# Tuning a nanobody against a bacterial A/B barrel protein

The target is a bacterial stress-response A/B barrel domain-containing protein.

Target sequence: MTKHYGMFQFKEGVTEEEITLCFVTMKAMVGKIPGLLNMEYGPYDSTEGLNDGYTHGFIMDFESPEAREAYLPHPIHEEVKALVVPKLERVVVFDFNI

Starting nanobody, numbered sequentially rather than by an antibody scheme: EVQLVESGGGLVQPGGSLTLSCAASGFDISKYLNAWYRQAPGKKRELVAGISRSGLLAYMDSVKGRFTISRDNAKNSVYLQMNSLRAEDTAVYYCARYSPSYYPPRGHNHWGQGTLVTVSS

Here is the predicted structure of the unmutated complex.
């Protein structure tokens, strides 16, 4: 199982409606890209404040590192990136196996 | 010049069905992501469903399994089939076009005027 974990900081002026569209469209990739098993996402909600300005996070489950590597150039993923990436001020991702 | 015109709203009983239509003019819907949003009285506008250029379908959990978004490129139209309607589905439904890339000055969502759906006995 490979975890593909990321955090987003959206640009100024990006609306809640646009943010929701981004994540719901990302989640729609589950079942359409081989080996992408699940995705969860949400806004930062801790009083600890250690989010470094990132406002939202997501985590995807891949069946294997090979499935994650095939996902990266996948045409569906590229289309979803074209929706999401222009709205981001910053993104960081951290992948690990379990 | 860019227009989105929603139609098909009306009064329907709980458990009923309704098909909303969104006719586009001034642009080719096959080149954009299209979405349905809704706004109930006193509430924020919320996403219902989206369809990407390649046909990827996105649904909010509250409507998944009950609503179906579709597109007919030949008619330049987007549809929302709503089944198993509930009182909480009562809202004004808006069709929207979204331009994900560096689109010209108005490159954000374009919205229709909305069509009212009332689910009531």
């Amino acid at each position: 199982m490979t975890k593909h974990y990321g955090m987003f900081q959206f640009k100024e002026g990006v609306t809640e409606e646009e943010i929701t569209l981004c994540f719901v469209t990302m989640k729609a990739m589950v079942g359409k890209i081989p080996g992408l098993l699940n995705m969860e996402y949400g806004p930062y909600d801790s009083t600890e404040g250690l989010n470094d300005g990132y406002t939202h996070g997501f985590i995807m489950d891949f069946e294997s590192p090979e499935a994650r590597e095939a996902y990266l150039p996948h045409p569906i993923h590229e289309e979803v990136k074209a929706l999401v990436v222009p709205k981001l001020e910053r993104v960081v991702v951290f992948d690990f196996n379990i | 010049e860019v227009q989105l015109v929603e139609s098909g709203g009306g009064l329907v009983q709980p458990g009923g069905s309704l098909t909303l239509s969104c006719a586009a003019s001034g642009f080719d819907i096959s080149k954009y992501l299209n979405a349905w949003y809704r706004q109930a009285p006193g509430k924020k506008r919320e996403l219902v469903a989206g369809i990407s250029r390649s046909g990827l379908l996105a649904y909010m959990d509250s409507v998944k399994g009950r609503f179906t978004i579709s597109r007919d490129n030949a008619k330049n139209s987007v549809y929302l089939q709503m089944n198993s309607l509930r009182a909480e589905d009562t809202a004004v439904y808006y069709c929207a076009r979204y331009s994900p890339s560096y689109y010209p000055p108005r490159g954000h969502n374009h919205w229709g005027q909305g069509t009212l759906v009332t689910v009531s006995s």

All structures and binding effects described here are computed predictions, not laboratory measurements.

## CDR2 and the target's helices

The first mutant is S54R+A58M, and its predicted binding is much weaker than the starting design's. Originally, the binder's Ser54 hydrogen-bonds to target Glu79, while its Ala58 rests against target Val24. The mutant cannot be placed reliably, perhaps because methionine crowds Val24 or arginine fits poorly beside Glu79.

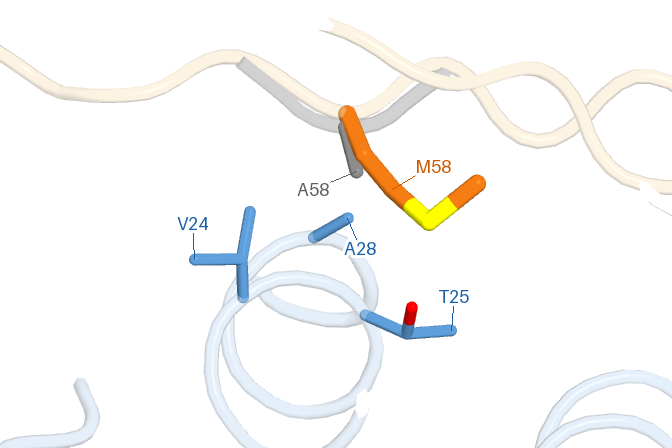
A58M beside target Val24, Thr25 and Ala28, with the old side chain gray, the new one orange and target residues blue. The close-ups each come from a single predicted structure, whose polar contacts are dashed; only those that persist from model to model count as bonds in the text.

With S52T+S54M+Y102K, predicted binding is much stronger, making this the new baseline. The binder's Thr52 keeps serine's hydrogen bond to target Glu79. Its Met54 retains a backbone bond to that glutamate and trades the side-chain bond for packing against target Pro75 and Glu79. Binder position 102 makes no steady contact either way, so CDR2 seems the likelier source of the gain, though no mutation is isolated.

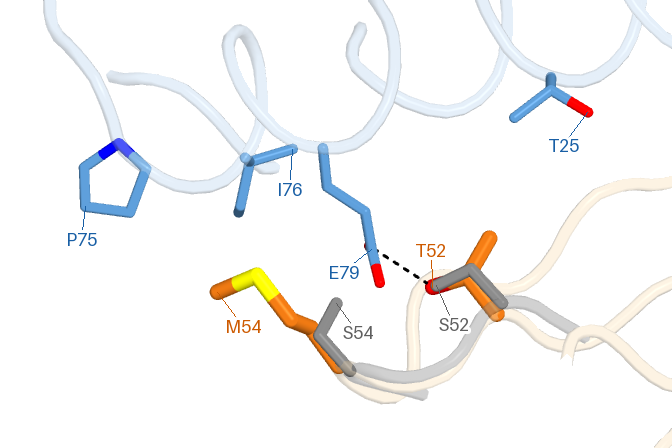
S54M and S52T near target Pro75, Ile76 and Glu79.

L56V+Y98V weakens predicted binding. The binder's Leu56 reaches target Ala28, Met29, Lys32 and Ile76, whereas valine reaches only Ala28 and Ile76. In CDR3, Tyr98 lies against target Leu21 and Leu83 and hydrogen-bonds to Lys87, but valine keeps just Leu21. Both replacements look too short.

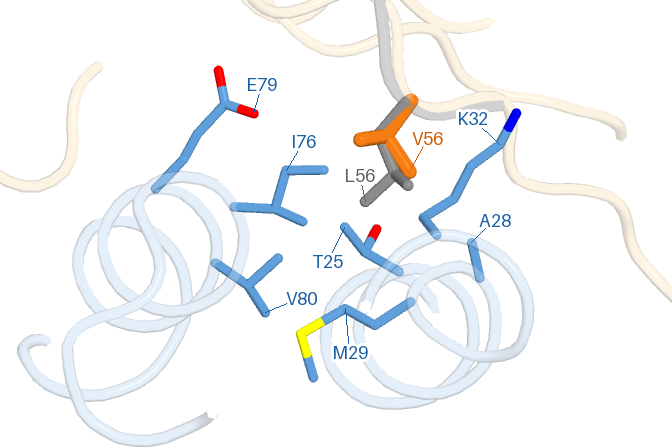
L56V among target Ala28, Met29, Lys32 and Ile76.

Next comes L57I+A58Y+Y98M, with far weaker predicted binding and no dependable pose. Binder Leu57 only grazes target Ala28, so the likelier causes are a bulky ring facing target Val24 and the loss of the binder's Tyr98 contacts.

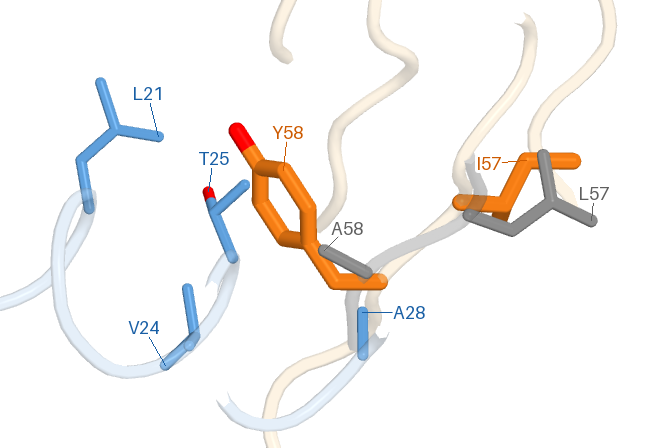
A58Y and L57I near target Val24, Thr25 and Ala28.

For R53N+L56V+A58Y, predicted binding is again much weaker, and the nanobody's placement is uncertain. Binder Arg53 bonds to target Glu79 through its backbone, which asparagine could also do. Suspicion therefore falls on the shortened side chain at 56 and the enlarged one at 58.

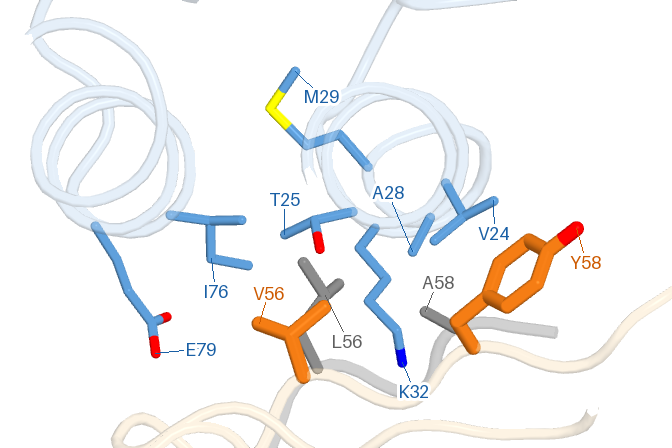
L56V and A58Y facing target Val24, Ala28, Met29 and Ile76.

## CDR3 and CDR2 across the helical face

Y98W+P105Y leaves predicted binding essentially unchanged, and the baseline stays. The binder's Trp98 spreads over target Glu18, Leu21, Cys22 and Lys87, giving up tyrosine's Leu83 contact and hydrogen bond. Its Tyr105 loses proline's contacts with target Lys11 and Val14. Another large aromatic seems acceptable at 98, although the mutations may offset each other.

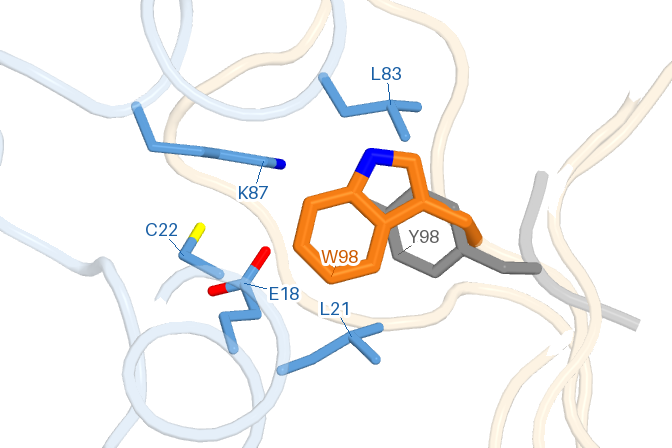
Y98W among target Glu18, Leu21, Cys22, Leu83 and Lys87.

M54V+Y98L gives weaker predicted binding. Binder Val54 loses target Pro75 and the backbone bond to Glu79, binder Leu98 holds only target Leu21, and the nanobody shifts. Being hydrophobic is apparently not enough without the reach of the baseline's side chains.

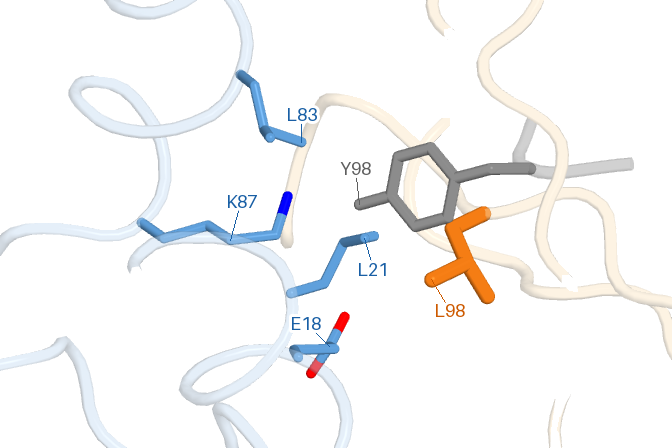
Y98L beside target Leu21, Leu83 and Lys87.

R53K+G107D strengthens predicted binding, and both mutations join the baseline. The binder's Lys53 preserves the backbone bond to target Glu79. Its Asp107 replaces glycine's backbone bond to target Glu18 with a salt bridge to target Lys87. That attraction may outweigh repulsion from the nearby Glu18, though either mutation could contribute.

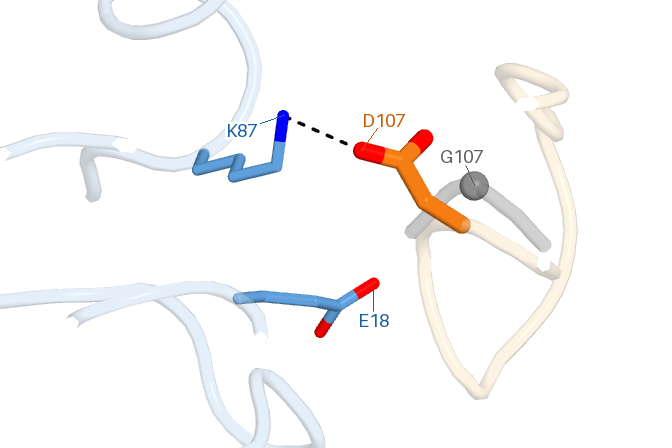
G107D with target Glu18 and Lys87.

In L56V+A58E+D107R, predicted binding becomes far weaker, and no reliable complex emerges. Each mutation has a plausible cost: valine shortens a well-connected leucine, glutamate brings charge against the target's nonpolar Val24, and arginine turns attraction to target Lys87 into repulsion.

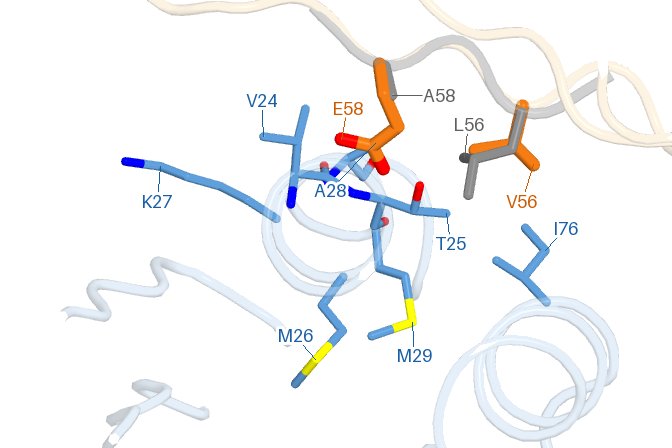
L56V and A58E, laid onto the baseline's pose, near target Val24, Ala28 and Ile76.

Y98A+D107G has weaker predicted binding than the baseline. Binder Ala98 merely brushes target Leu21, and binder Gly107 cannot form a salt bridge. Both positions let go of target Lys87, and new packing elsewhere apparently fails to compensate.

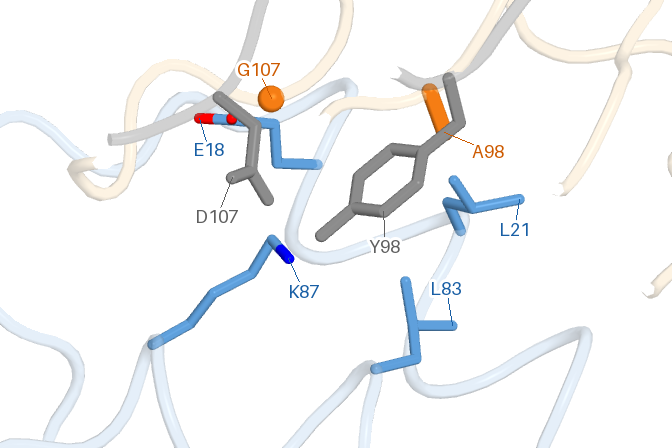
D107G and Y98A near target Glu18, Leu21, Leu83 and Lys87.

With Y59T+P105Y, predicted binding is also weaker. Before and after, binder position 59 only skims target Val24, and position 105 hardly meets the target loop around Gly13. These contacts do not explain the result.

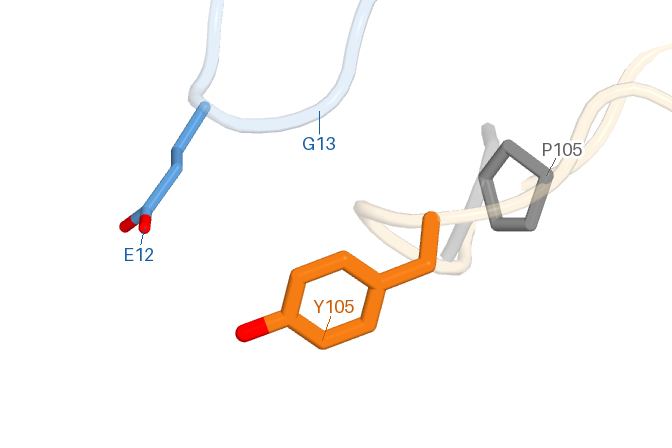
P105Y beside target Glu12 and Gly13.

## CDR1 and the neighboring loops

L33V+N34T yields stronger predicted binding and becomes the baseline. Binder residue 33 switches from target Leu21 to Leu83, while residue 34 has no steady contact in either form. The binder's Ala35 now meets target Leu21, and its Tyr37 packs against target Glu17 and bonds to that residue's backbone. The pair may let this face settle more snugly, even though the binder's Asp107 salt bridge disappears.

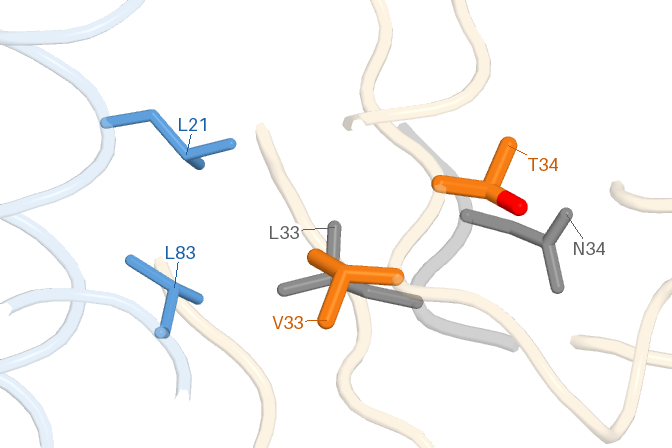
L33V and N34T near target Leu21 and Leu83.

S101G+K102D makes predicted binding much weaker. The binder loses Ser101's backbone bond to target Lys87 and Lys102's packing against target Pro86, and its Val33 and Tyr98 both release target Leu83. Glycine's flexibility or the reversed charge may unsettle CDR3.

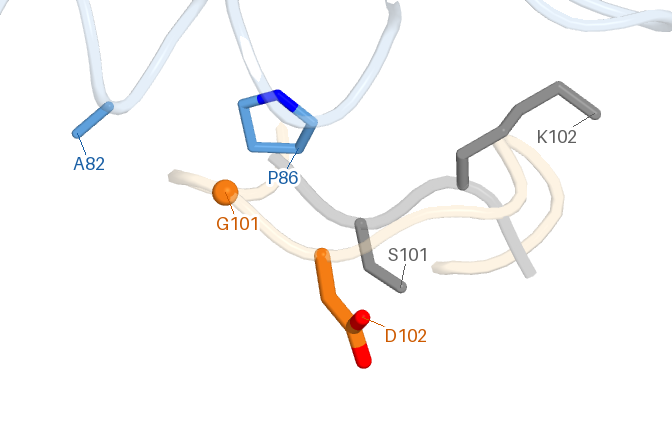
K102D and S101G near target Ala82 and Pro86, with the old binder laid onto the new pose.

With T52H+A58M, predicted binding is far weaker, and the nanobody finds no trustworthy position. In the baseline, binder Thr52 both touches and hydrogen-bonds to target Glu79, while binder Ala58 sits against target Val24 and Thr25. Two larger side chains may be more than this close fit can accommodate.

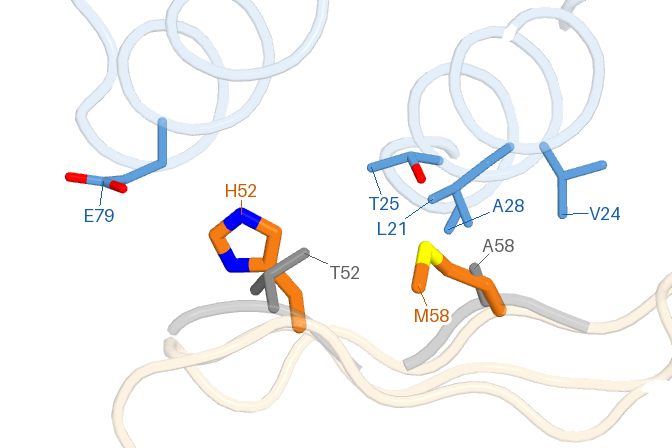
A58M and T52H near target Val24, Thr25 and Glu79.

V33L+Y98G+K102R greatly weakens predicted binding. Binder Leu33 touches both target Leu21 and Leu83, but the binder's Gly98 has no steady partner, its Arg102 leaves target Pro86, and the pose moves. Removing the tyrosine ring probably leaves a gap that leucine cannot fill.

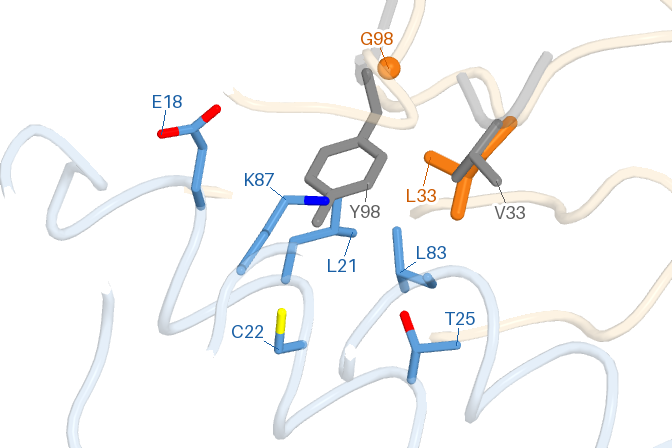
Y98G and V33L among target Glu18, Leu21, Leu83 and Lys87.

For G50E+N109Y, predicted binding is weaker. Both binder positions go from glancing contacts to real ones: Glu50 packs against target Leu21 and hydrogen-bonds to Thr25, and Tyr109 covers target Glu18 and Leu21. However, the binder's Ala35 and Leu47 lose Leu21, and its Tyr37 loses the bond to target Glu17. The added bulk may displace more useful contacts, and a charge beside leucine may be costly.

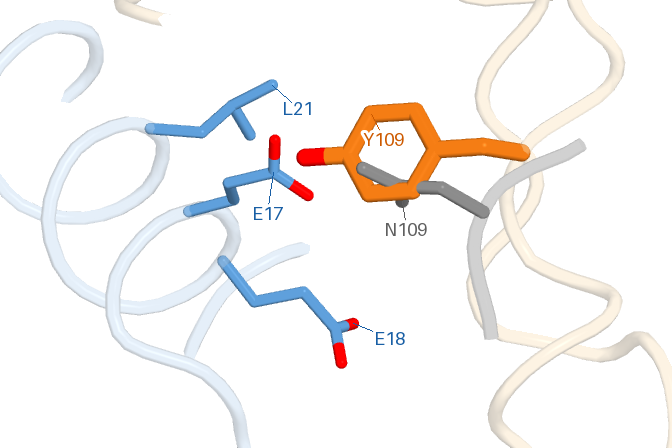
N109Y beside target Glu17, Glu18 and Leu21.

A58M+P100I shows weaker predicted binding. Binder Met58 meets the same target residues as alanine, Val24 and Thr25, and binder Ile100, like proline, only grazes the target. Meanwhile, the binder's Ala35 loses target Leu21 and its Ser101 loses the backbone bond to target Lys87. Methionine may be propping the surfaces apart, although the missing proline could also reshape CDR3.

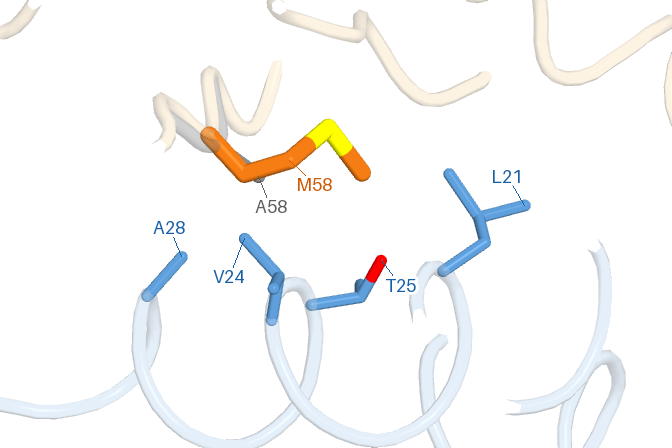
A58M near target Leu21, Val24, Thr25 and Ala28.

## The whole interface

The best design of the series carries L33V+N34T+S52T+R53K+S54M+Y102K+G107D, and its predicted binding is much stronger than the starting design's, with a confidently modelled interface.

Final nanobody: EVQLVESGGGLVQPGGSLTLSCAASGFDISKYVTAWYRQAPGKKRELVAGITKMGLLAYMDSVKGRFTISRDNAKNSVYLQMNSLRAEDTAVYYCARYSPSKYPPRDHNHWGQGTLVTVSS

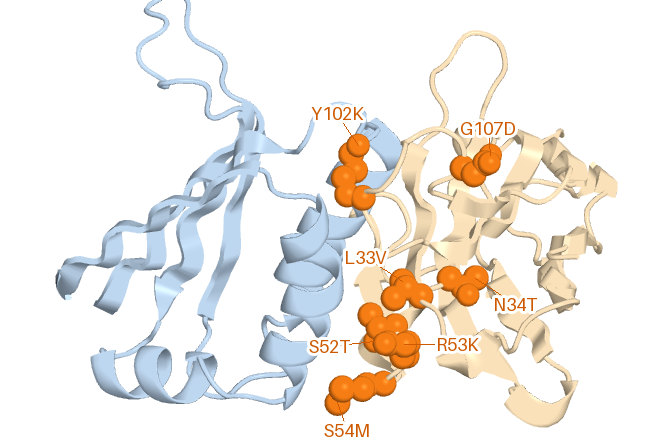
The final complex, with the target pale blue, the binder pale orange and side chains that differ from the start as orange spheres.

The predictions favor a binder that lies close along the target's helices. At binder position 98, they favor a large aromatic spanning target Leu21 and Lys87: tyrosine also reaches Leu83, tryptophan appears tolerated, and every mutant with a nonaromatic residue there fares worse. Nearby, the binder's small Val33 and Ala35 cover target Leu83 and Leu21, while its framework residues Tyr37 and Leu47 meet the helix from target Glu17 to Val24.

In CDR2, the favored arrangement holds target Glu79 with a small hydroxyl side chain at 52 and backbone bonds from 53 and 54. Nonpolar side chains with some reach, Met54 and Leu56, cover target Pro75, Ile76 and Ala28, and position 58 stays as small as alanine against target Val24.

The predictions argue against adding bulk or charge at binder position 58, shortening 54 or 56, removing the ring at 98, or disturbing the binder's Ser101 and Lys102 beside target Pro86 and Lys87. Because every mutant combines mutations, these preferences are inferred from patterns across the series.